# Changing a minibinder against Francisella prephenate dehydrogenase

The target is a prephenate dehydrogenase/arogenate dehydrogenase family protein from Francisella.

Target sequence: MQKRICIIGGNGEMGQMTQNIFSKFLPEYILTIFDENDWQTPEQKLANQDIVILSVPIYLTTEIIKRTIPYLSKGTILADYTSIKKRTSRLYVS

Starting binder: MSKKKRKKLKKLKRFRKRLRKFGIHMFPKTLEEYKEASENSLELIRDIYEALKKYMRSPKGKTEEVEEAIKKLEEELKELEEEYDAIINA

Backbone model:
């Protein structure tokens, strides 16, 4: 069973670190990168995702969660990577 | 919904709050959606944990801070998995 994962802010510094972890050690996840231009047509990348990771500055997290929710499929999880990174590795110091 | 299912949903709502501290936000409405979201969340956390252990095997990743962080995550993940199993198998 393959899981579909979308990284909002995936081309930023934290997002590229997240991309590298998933592509290198978790290749079973199907990765989609969502950047600023994708807000013009967010449905195209956010629909049918199992997981959406927010790799944005912490002060934007609430706004981006609210902005993202309308486009999510039933059962999709939003993961705030800044909180997860803080618990799991010091090597991702931004 | 039965009294037993209502109690289980109440425990899953508490579990949702616990996952939120990890930075995992979910928006379930039904008991089945709570179960699915919780299980997917635990799978994600475990997958990340295992990936970090592989990273730590390299000299670049082998520091006391990384080792301690992985140990804390292991303990928290074990507690989360045990709590979830207790809710579901009760």
């Amino acid at each position: 069973m393959q899981k579909r994962i979308c990284i909002i802010g995936g081309n930023g510094e934290m997002g590229q670190m997240t991309q590298n972890i998933f592509s290198k050690f978790l290749p079973e996840y199907i990765l989609t990168i969502f950047d600023e231009n994708d807000w013009q047509t967010p449905e195209q990348k956010l629909a049918n995702q199992d997981i959406v990771i927010l790799s944005v500055p912490i002060y934007l997290t609430t706004e981006i969660i609210k902005r993202t929710i309308p486009y999510l499929s039933k059962g999709t999880i939003l993961a705030d990577y800044t909180s997860i990174k803080k618990r799991t590795s010091r090597l991702y110091v931004s | 919904m039965s009294k037993k299912k209502r109690k289980k949903l109440k425990k899953l709502k508490r579990f949702r709050k616990r996952l939120r501290k990890f930075g995992i936000h979910m928006f379930p409405k039904t008991l089945e959606e709570y179960k699915e979201a919780s299980e997917n969340s635990l799978e994600l956390i475990r997958d990340i944990y295992e990936a970090l252990k592989k990273y730590m095997r390299s000299p670049k990743g082998k520091t006391e801070e990384v080792e301690e962080a992985i140990k804390k995550l292991e303990e928290e993940l074990k507690e989360l998995e045990e709590e979830y199993d207790a809710i579901i198998n009760a």

Every structure here, and every gain, loss or lack of effect, is a computed estimate rather than a measurement.

## Round 1: Ser41Leu/Glu65Tyr

Predicted affinity is lower with Ser41Leu/Glu65Tyr, so the starting design remains the current lead. On binder helix 2, Leu41 packs against target Ile77, which serine only grazes. On helix 3, position 65 leaves target Arg90 for Met14 and Met17. Losing an acid beside that arginine may outweigh the new hydrophobic packing.

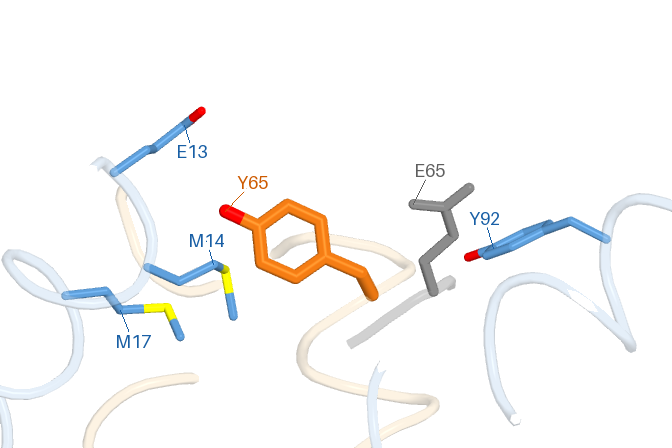
Glu65Tyr near target Glu13, Met14, Met17 and Tyr92, with the old binder laid onto the new pose (old side chain gray, new orange, target residues blue). Dashes in these pictures mark polar contacts in a single prediction; the text counts only contacts that most of the models share.

## Round 2: His25Ala/Gly61Ile

With His25Ala/Gly61Ile, both in loops, the modelled interface deteriorates sharply and no reliable pose emerges. In the current lead, His25 rests on target Ile65 and Leu78 and pairs with the Leu78 backbone, while binder Gly61 has no steady partner. Removing the histidine ring is the likelier cause, though isoleucine could also strain its loop.

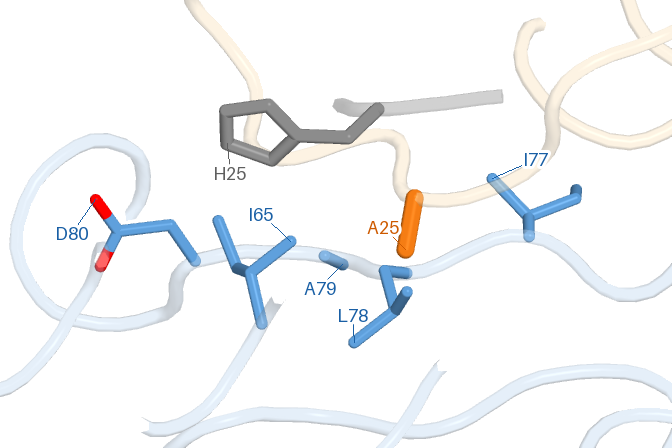
His25Ala laid onto the earlier pose, beside target Ile65, Leu78 and Asp80.

## Round 3: Gly23Leu/Ile24Val/Ile48Trp

Gly23Leu/Ile24Val/Ile48Trp gives much lower predicted affinity, again without a trustworthy pose. Beforehand, binder Gly23 hydrogen-bonds backbone to backbone with target Asp80, its loop neighbour brushes the target's Ile77–Ala79 strand, and Ile48 on helix 2 lightly touches target Phe22, Leu26 and Ile84. Extra bulk at 23 or 48 may prevent this fit.

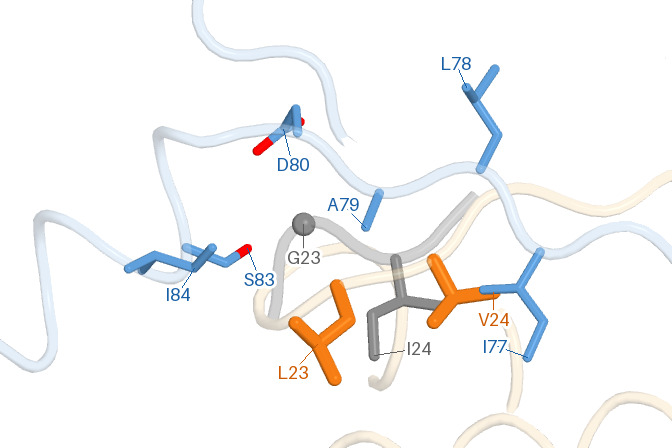
Gly23Leu/Ile24Val with target Ile77, Leu78, Ala79 and Asp80.

## Round 4: Phe27Leu/Glu43Tyr/Glu76Trp

The modelled interface deteriorates badly under Phe27Leu/Glu43Tyr/Glu76Trp. Loop position 27 loses its packing on target Ile69 and Leu78, and the salt bridges from 43 to target Lys3 and from 76 to target Arg87 disappear. In the shifted pose, Trp76 on helix 3 finds target Tyr81 and Ile84, apparently too little compensation.

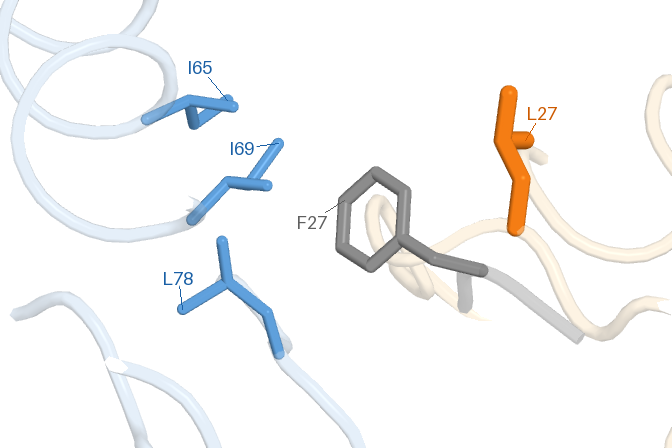
Phe27Leu with target Ile65, Ile69 and Leu78.

## Round 5: Gly23Pro/Tyr55Phe

For Gly23Pro/Tyr55Phe, predicted affinity is lower. The binder sits differently, and position 23 loses its backbone bond to target Asp80. On helix 2, the ring at 55 keeps target Phe25 but exchanges Leu91 for Met17 and Ile21. Phenylalanine suits such greasy neighbours, so suspicion falls on proline's restricted backbone.

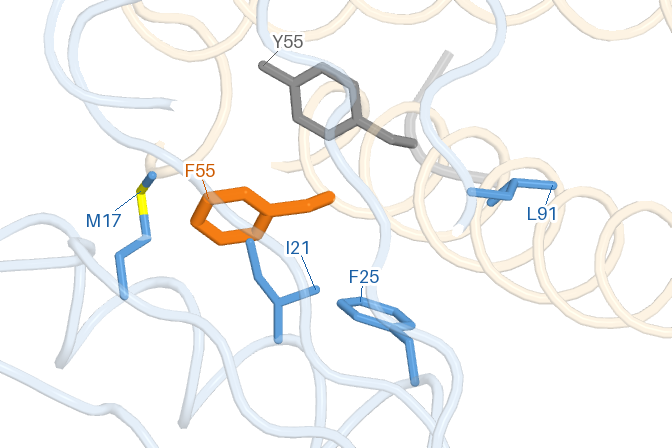
Tyr55Phe among target Met17, Ile21, Phe25 and Leu91.

## Round 6: Asp47Tyr/Lys60Ile/Glu76Ile

Asp47Tyr/Lys60Ile/Glu76Ile leaves predicted affinity far lower, and the binder cannot be placed with confidence. Although close to the like charge of target Glu28, Asp47 on helix 2 packs against target Leu26 and Tyr29 and hydrogen-bonds to the latter. Replacing it, along with the acid that pairs with target Arg87, may remove useful polar anchors. Binder Lys60, in a loop, has no stable contact to lose.

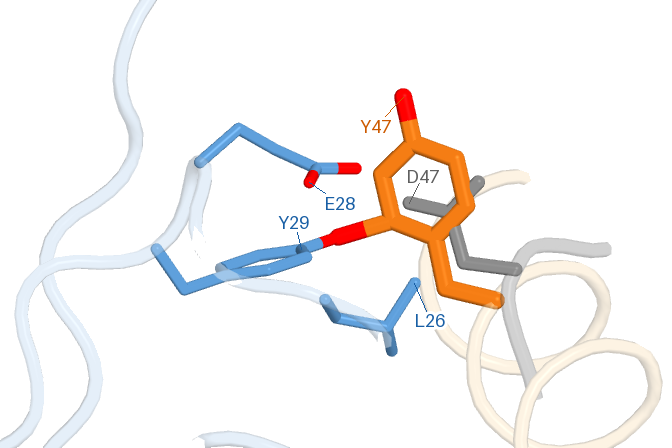
Asp47Tyr beside target Leu26, Glu28 and Tyr29.

## Round 7: Phe22Tyr/Gly23Gln

The modelled interface deteriorates with Phe22Tyr/Gly23Gln. Position 22 on helix 1 comes off target Arg87, and 23 lets go of target Asp80. As the pose shifts, binder His25 loses target Ile65 and binder Glu33 loses its salt bridge to target Lys74, suggesting that a disturbance here travels along the loop.

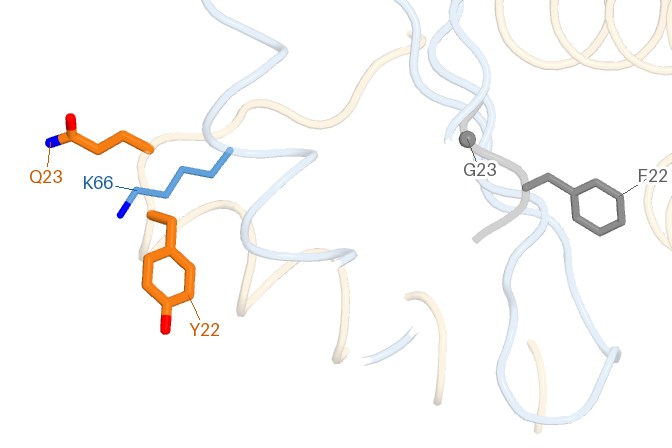
Phe22Tyr/Gly23Gln with target Lys66, the old binder laid onto the new pose.

## Round 8: Ser41Gly/Ile48Lys

Ser41Gly/Ile48Lys lowers predicted affinity. Position 41 still only grazes target Ile77, while binder Lys48 hydrogen-bonds to target Ser83 and lies against Ile84. A charge in largely hydrophobic surroundings, or a flexible glycine within helix 2, could cost more than these contacts return.

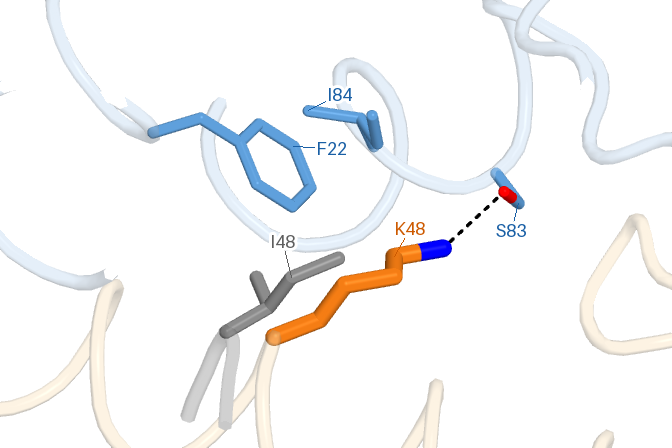
Ile48Lys with target Phe22, Ser83 and Ile84.

## Round 9: Lys21Asn/Leu44Phe

Predicted affinity is higher with Lys21Asn/Leu44Phe, which becomes the current lead. On helix 2, Leu44 contacts target Phe22, Tyr29 and Ile51; phenylalanine gives up Tyr29 but extends to Ile53, Ile77 and Ala79 on the target's strands. Better filling of this hydrophobic surface is the probable explanation, since position 21 on helix 1 only skims target Arg87 either way.

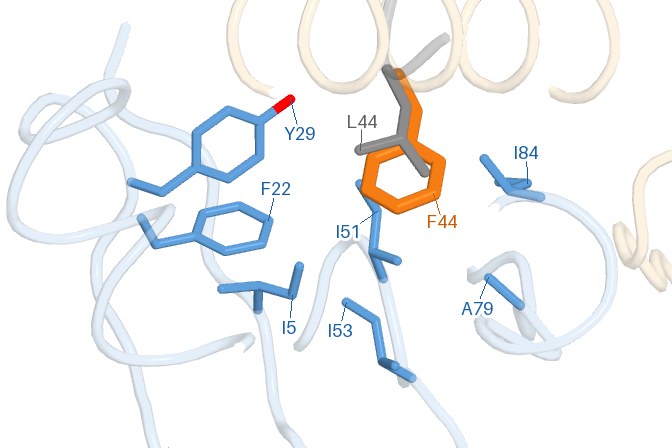
Leu44Phe among target Phe22, Tyr29, Ile51, Ile53 and Ala79.

## Round 10: Phe44Gly/Glu76Gln

After Phe44Gly/Glu76Gln, the modelled interface deteriorates severely. Without its ring, position 44 retains only faint contact with target Tyr29 and Ile51, and the neutral glutamine cannot keep the salt bridge to target Arg87. The pose shifts and the binder loop loses packing on target Ile77 and Leu72, consistent with the ring acting as an anchor.

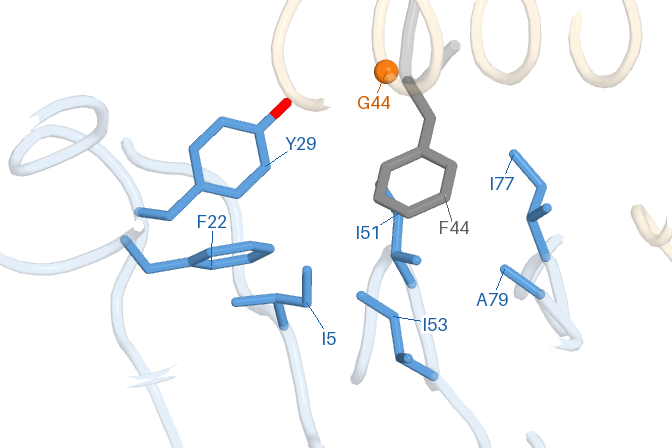
Phe44Gly with target Phe22, Tyr29, Ile51, Ile53, Ile77 and Ala79.

## Round 11: Phe22Met/Ile48Phe

The modelled interface improves with Phe22Met/Ile48Phe, and both changes are carried forward. Position 48, already against target Phe22 in the current lead, now reaches Ile21 too. Binder Met22 gives up packing on target Arg87 and merely brushes Asp80 and Ser83. The added aromatic packing may explain the gain, which comes even though binder Glu76 loses its salt bridge.

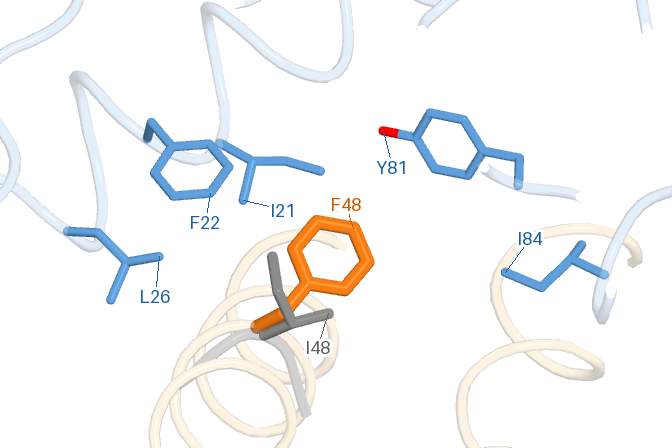
Ile48Phe with target Ile21, Phe22, Leu26, Tyr81 and Ile84.

## Round 12: Gly23Pro/Leu52Phe

Gly23Pro/Leu52Phe brings lower predicted affinity. This time proline keeps the backbone bond to target Asp80 and packs against it, while Phe52 on helix 2 firms up a marginal contact with target Ile21. These local contacts do not explain the loss, though the pose shifts and binder Phe44 leaves target Ala79.

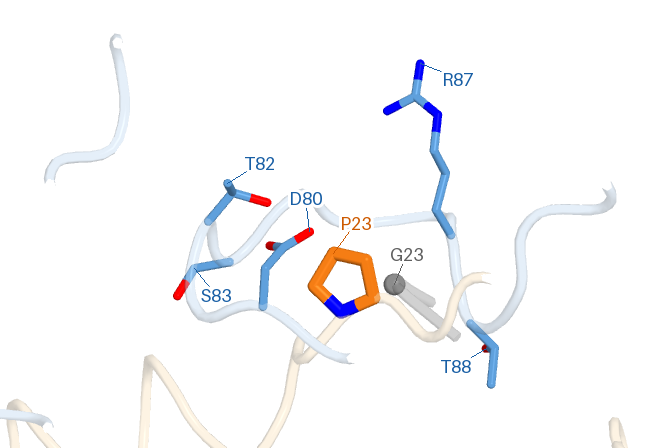
Gly23Pro beside target Asp80, Thr82, Ser83 and Arg87.

## Round 13: Gly23His/His25Tyr/Lys72Leu

With Gly23His/His25Tyr/Lys72Leu, predicted affinity is much lower. Both loop positions keep their backbone bonds, with 23 adding target Ser83 and Arg87, and 25 adding target Tyr92. However, position 25 swaps its hydrogen bond to target Asp80 for packing, and 72 on helix 3 loses its bond to target Ser83. The pose moves and binder Phe44 again leaves target Ala79, so the bulkier loop may compromise the overall fit.

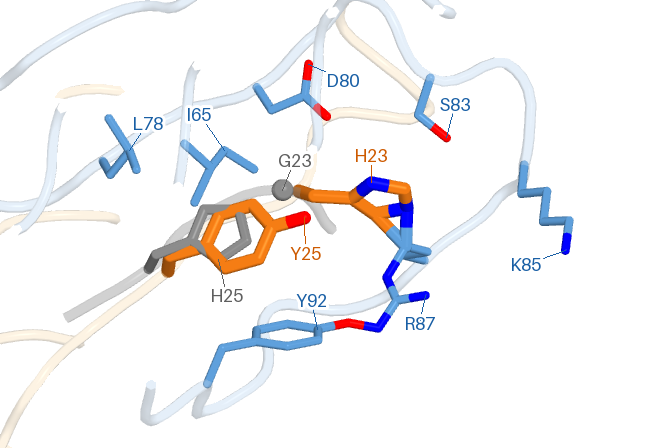
Gly23His/His25Tyr with target Ile65, Leu78, Asp80, Ser83, Arg87 and Tyr92.

## Round 14: Ser41Pro/Phe48Trp/Ala51Gly

Ser41Pro/Phe48Trp/Ala51Gly makes the modelled interface deteriorate steeply. In a shifted pose, position 48 leaves target Ile21 and Phe22 for Ala79, Tyr81 and Ile84. Position 51 loosens from target Leu26, while 41 still just touches target Ile77. Tryptophan may be too large, but proline and glycine could also destabilize helix 2.

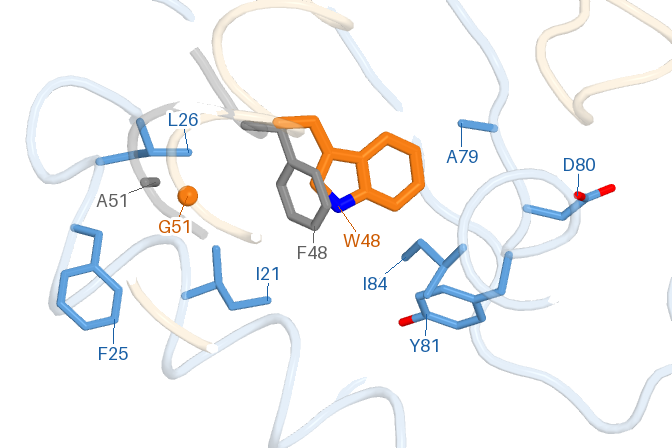
Phe48Trp/Ala51Gly with target Ile21, Leu26, Ala79, Tyr81 and Ile84.

## Round 15: Phe44Ile/Tyr55Ile

Predicted affinity is far lower for Phe44Ile/Tyr55Ile. Position 44 keeps target Ile51 but loses Phe22, Ile53 and Ala79, and position 55 keeps target Ile21 and Phe25 but loses Met17. Hydrophobicity alone seems insufficient, as the short, branched isoleucine lacks the reach of a ring.

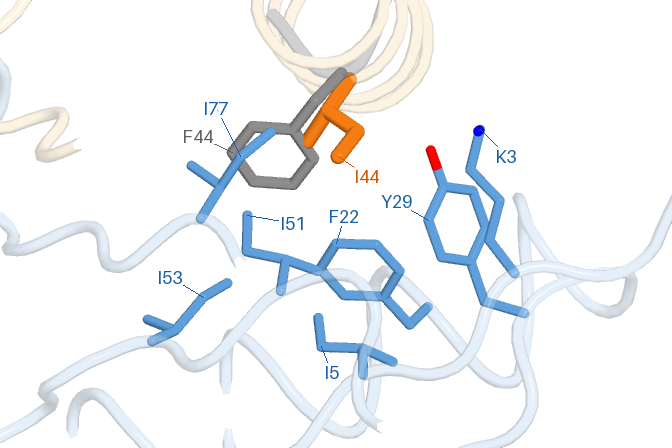
Phe44Ile with target Phe22, Ile51 and Ile53.

## Round 16: Ala37Leu/Leu52Phe/Leu80Ile

With Ala37Leu/Leu52Phe/Leu80Ile the modelled interface improves, and all three changes are kept. On helix 2, position 37 goes from grazing target Ile77 to resting on Gly75, and 52 goes from grazing target Ile21 to packing among Met17, Ile21, Ile84 and Tyr92. Position 80 on helix 3 still has no steady contact. Binder Met22 and Tyr49 also gain hydrogen bonds to target Ser83. The new ring plausibly contributes, which would implicate proline in round 12, but it is never tested alone.

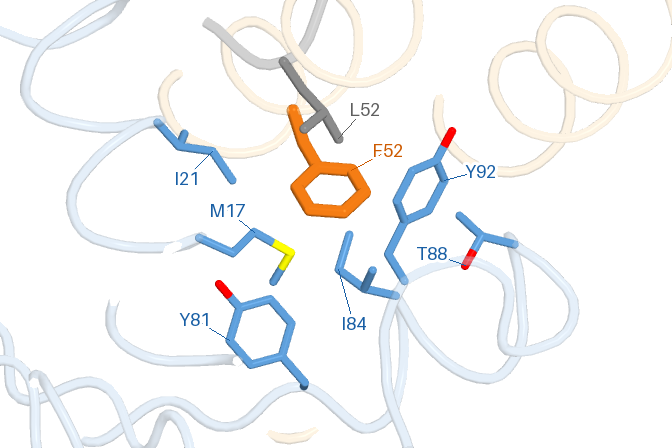
Leu52Phe among target Met17, Ile21, Ile84 and Tyr92.

## The final design and what the target wants

The best design combines Lys21Asn/Phe22Met/Ala37Leu/Leu44Phe/Ile48Phe/Leu52Phe/Leu80Ile. Its predicted affinity is much higher than the starting binder's, and its interface is modelled with confidence.

Final sequence: MSKKKRKKLKKLKRFRKRLRNMGIHMFPKTLEEYKELSENSLEFIRDFYEAFKKYMRSPKGKTEEVEEAIKKLEEELKEIEEEYDAIINA

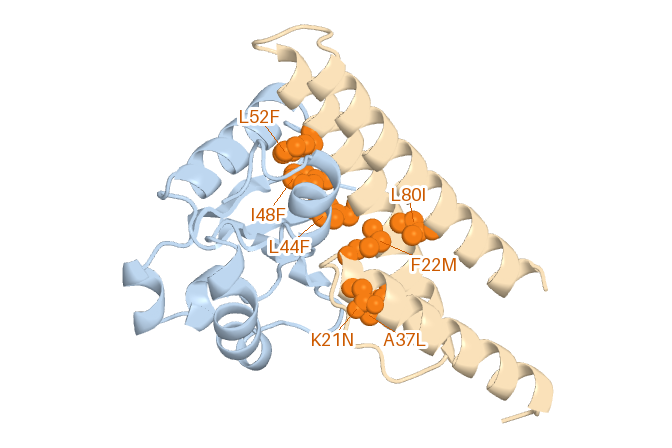
The final complex, with the target pale blue, the binder pale orange and side chains that differ from the start as orange spheres.

The predictions favor an aromatic face on binder helix 2: Phe44 against target Ile5, Tyr29 and Ile51; Phe48 against target Phe22, Ile53, Tyr81 and Ile84; and Phe52 and Tyr55 around target Met17, Ile21 and Tyr92. Every improvement includes a new phenylalanine on this face, although changes always come in groups, so individual credit remains an inference.

They also favor keeping the binder loop that pairs with the backbone of target Leu78 and Asp80, with glycine at 23, histidine at 25, and phenylalanine at 27 against target Ile69 and Leu72. Around this core, the binder retains acids at 33, 43 and 76 opposite target Lys74, Lys3 and Arg87, and at 47 opposite target Tyr29, though round 11 shows that a design can improve without the Arg87 salt bridge.

The predictions disfavor every tested variant that replaces binder Gly23, even those that add contacts. They likewise argue against combinations that put glycine or isoleucine at 44, lysine or tryptophan at 48, or helix-breaking residues in helix 2, and against those that strip away the interface acids.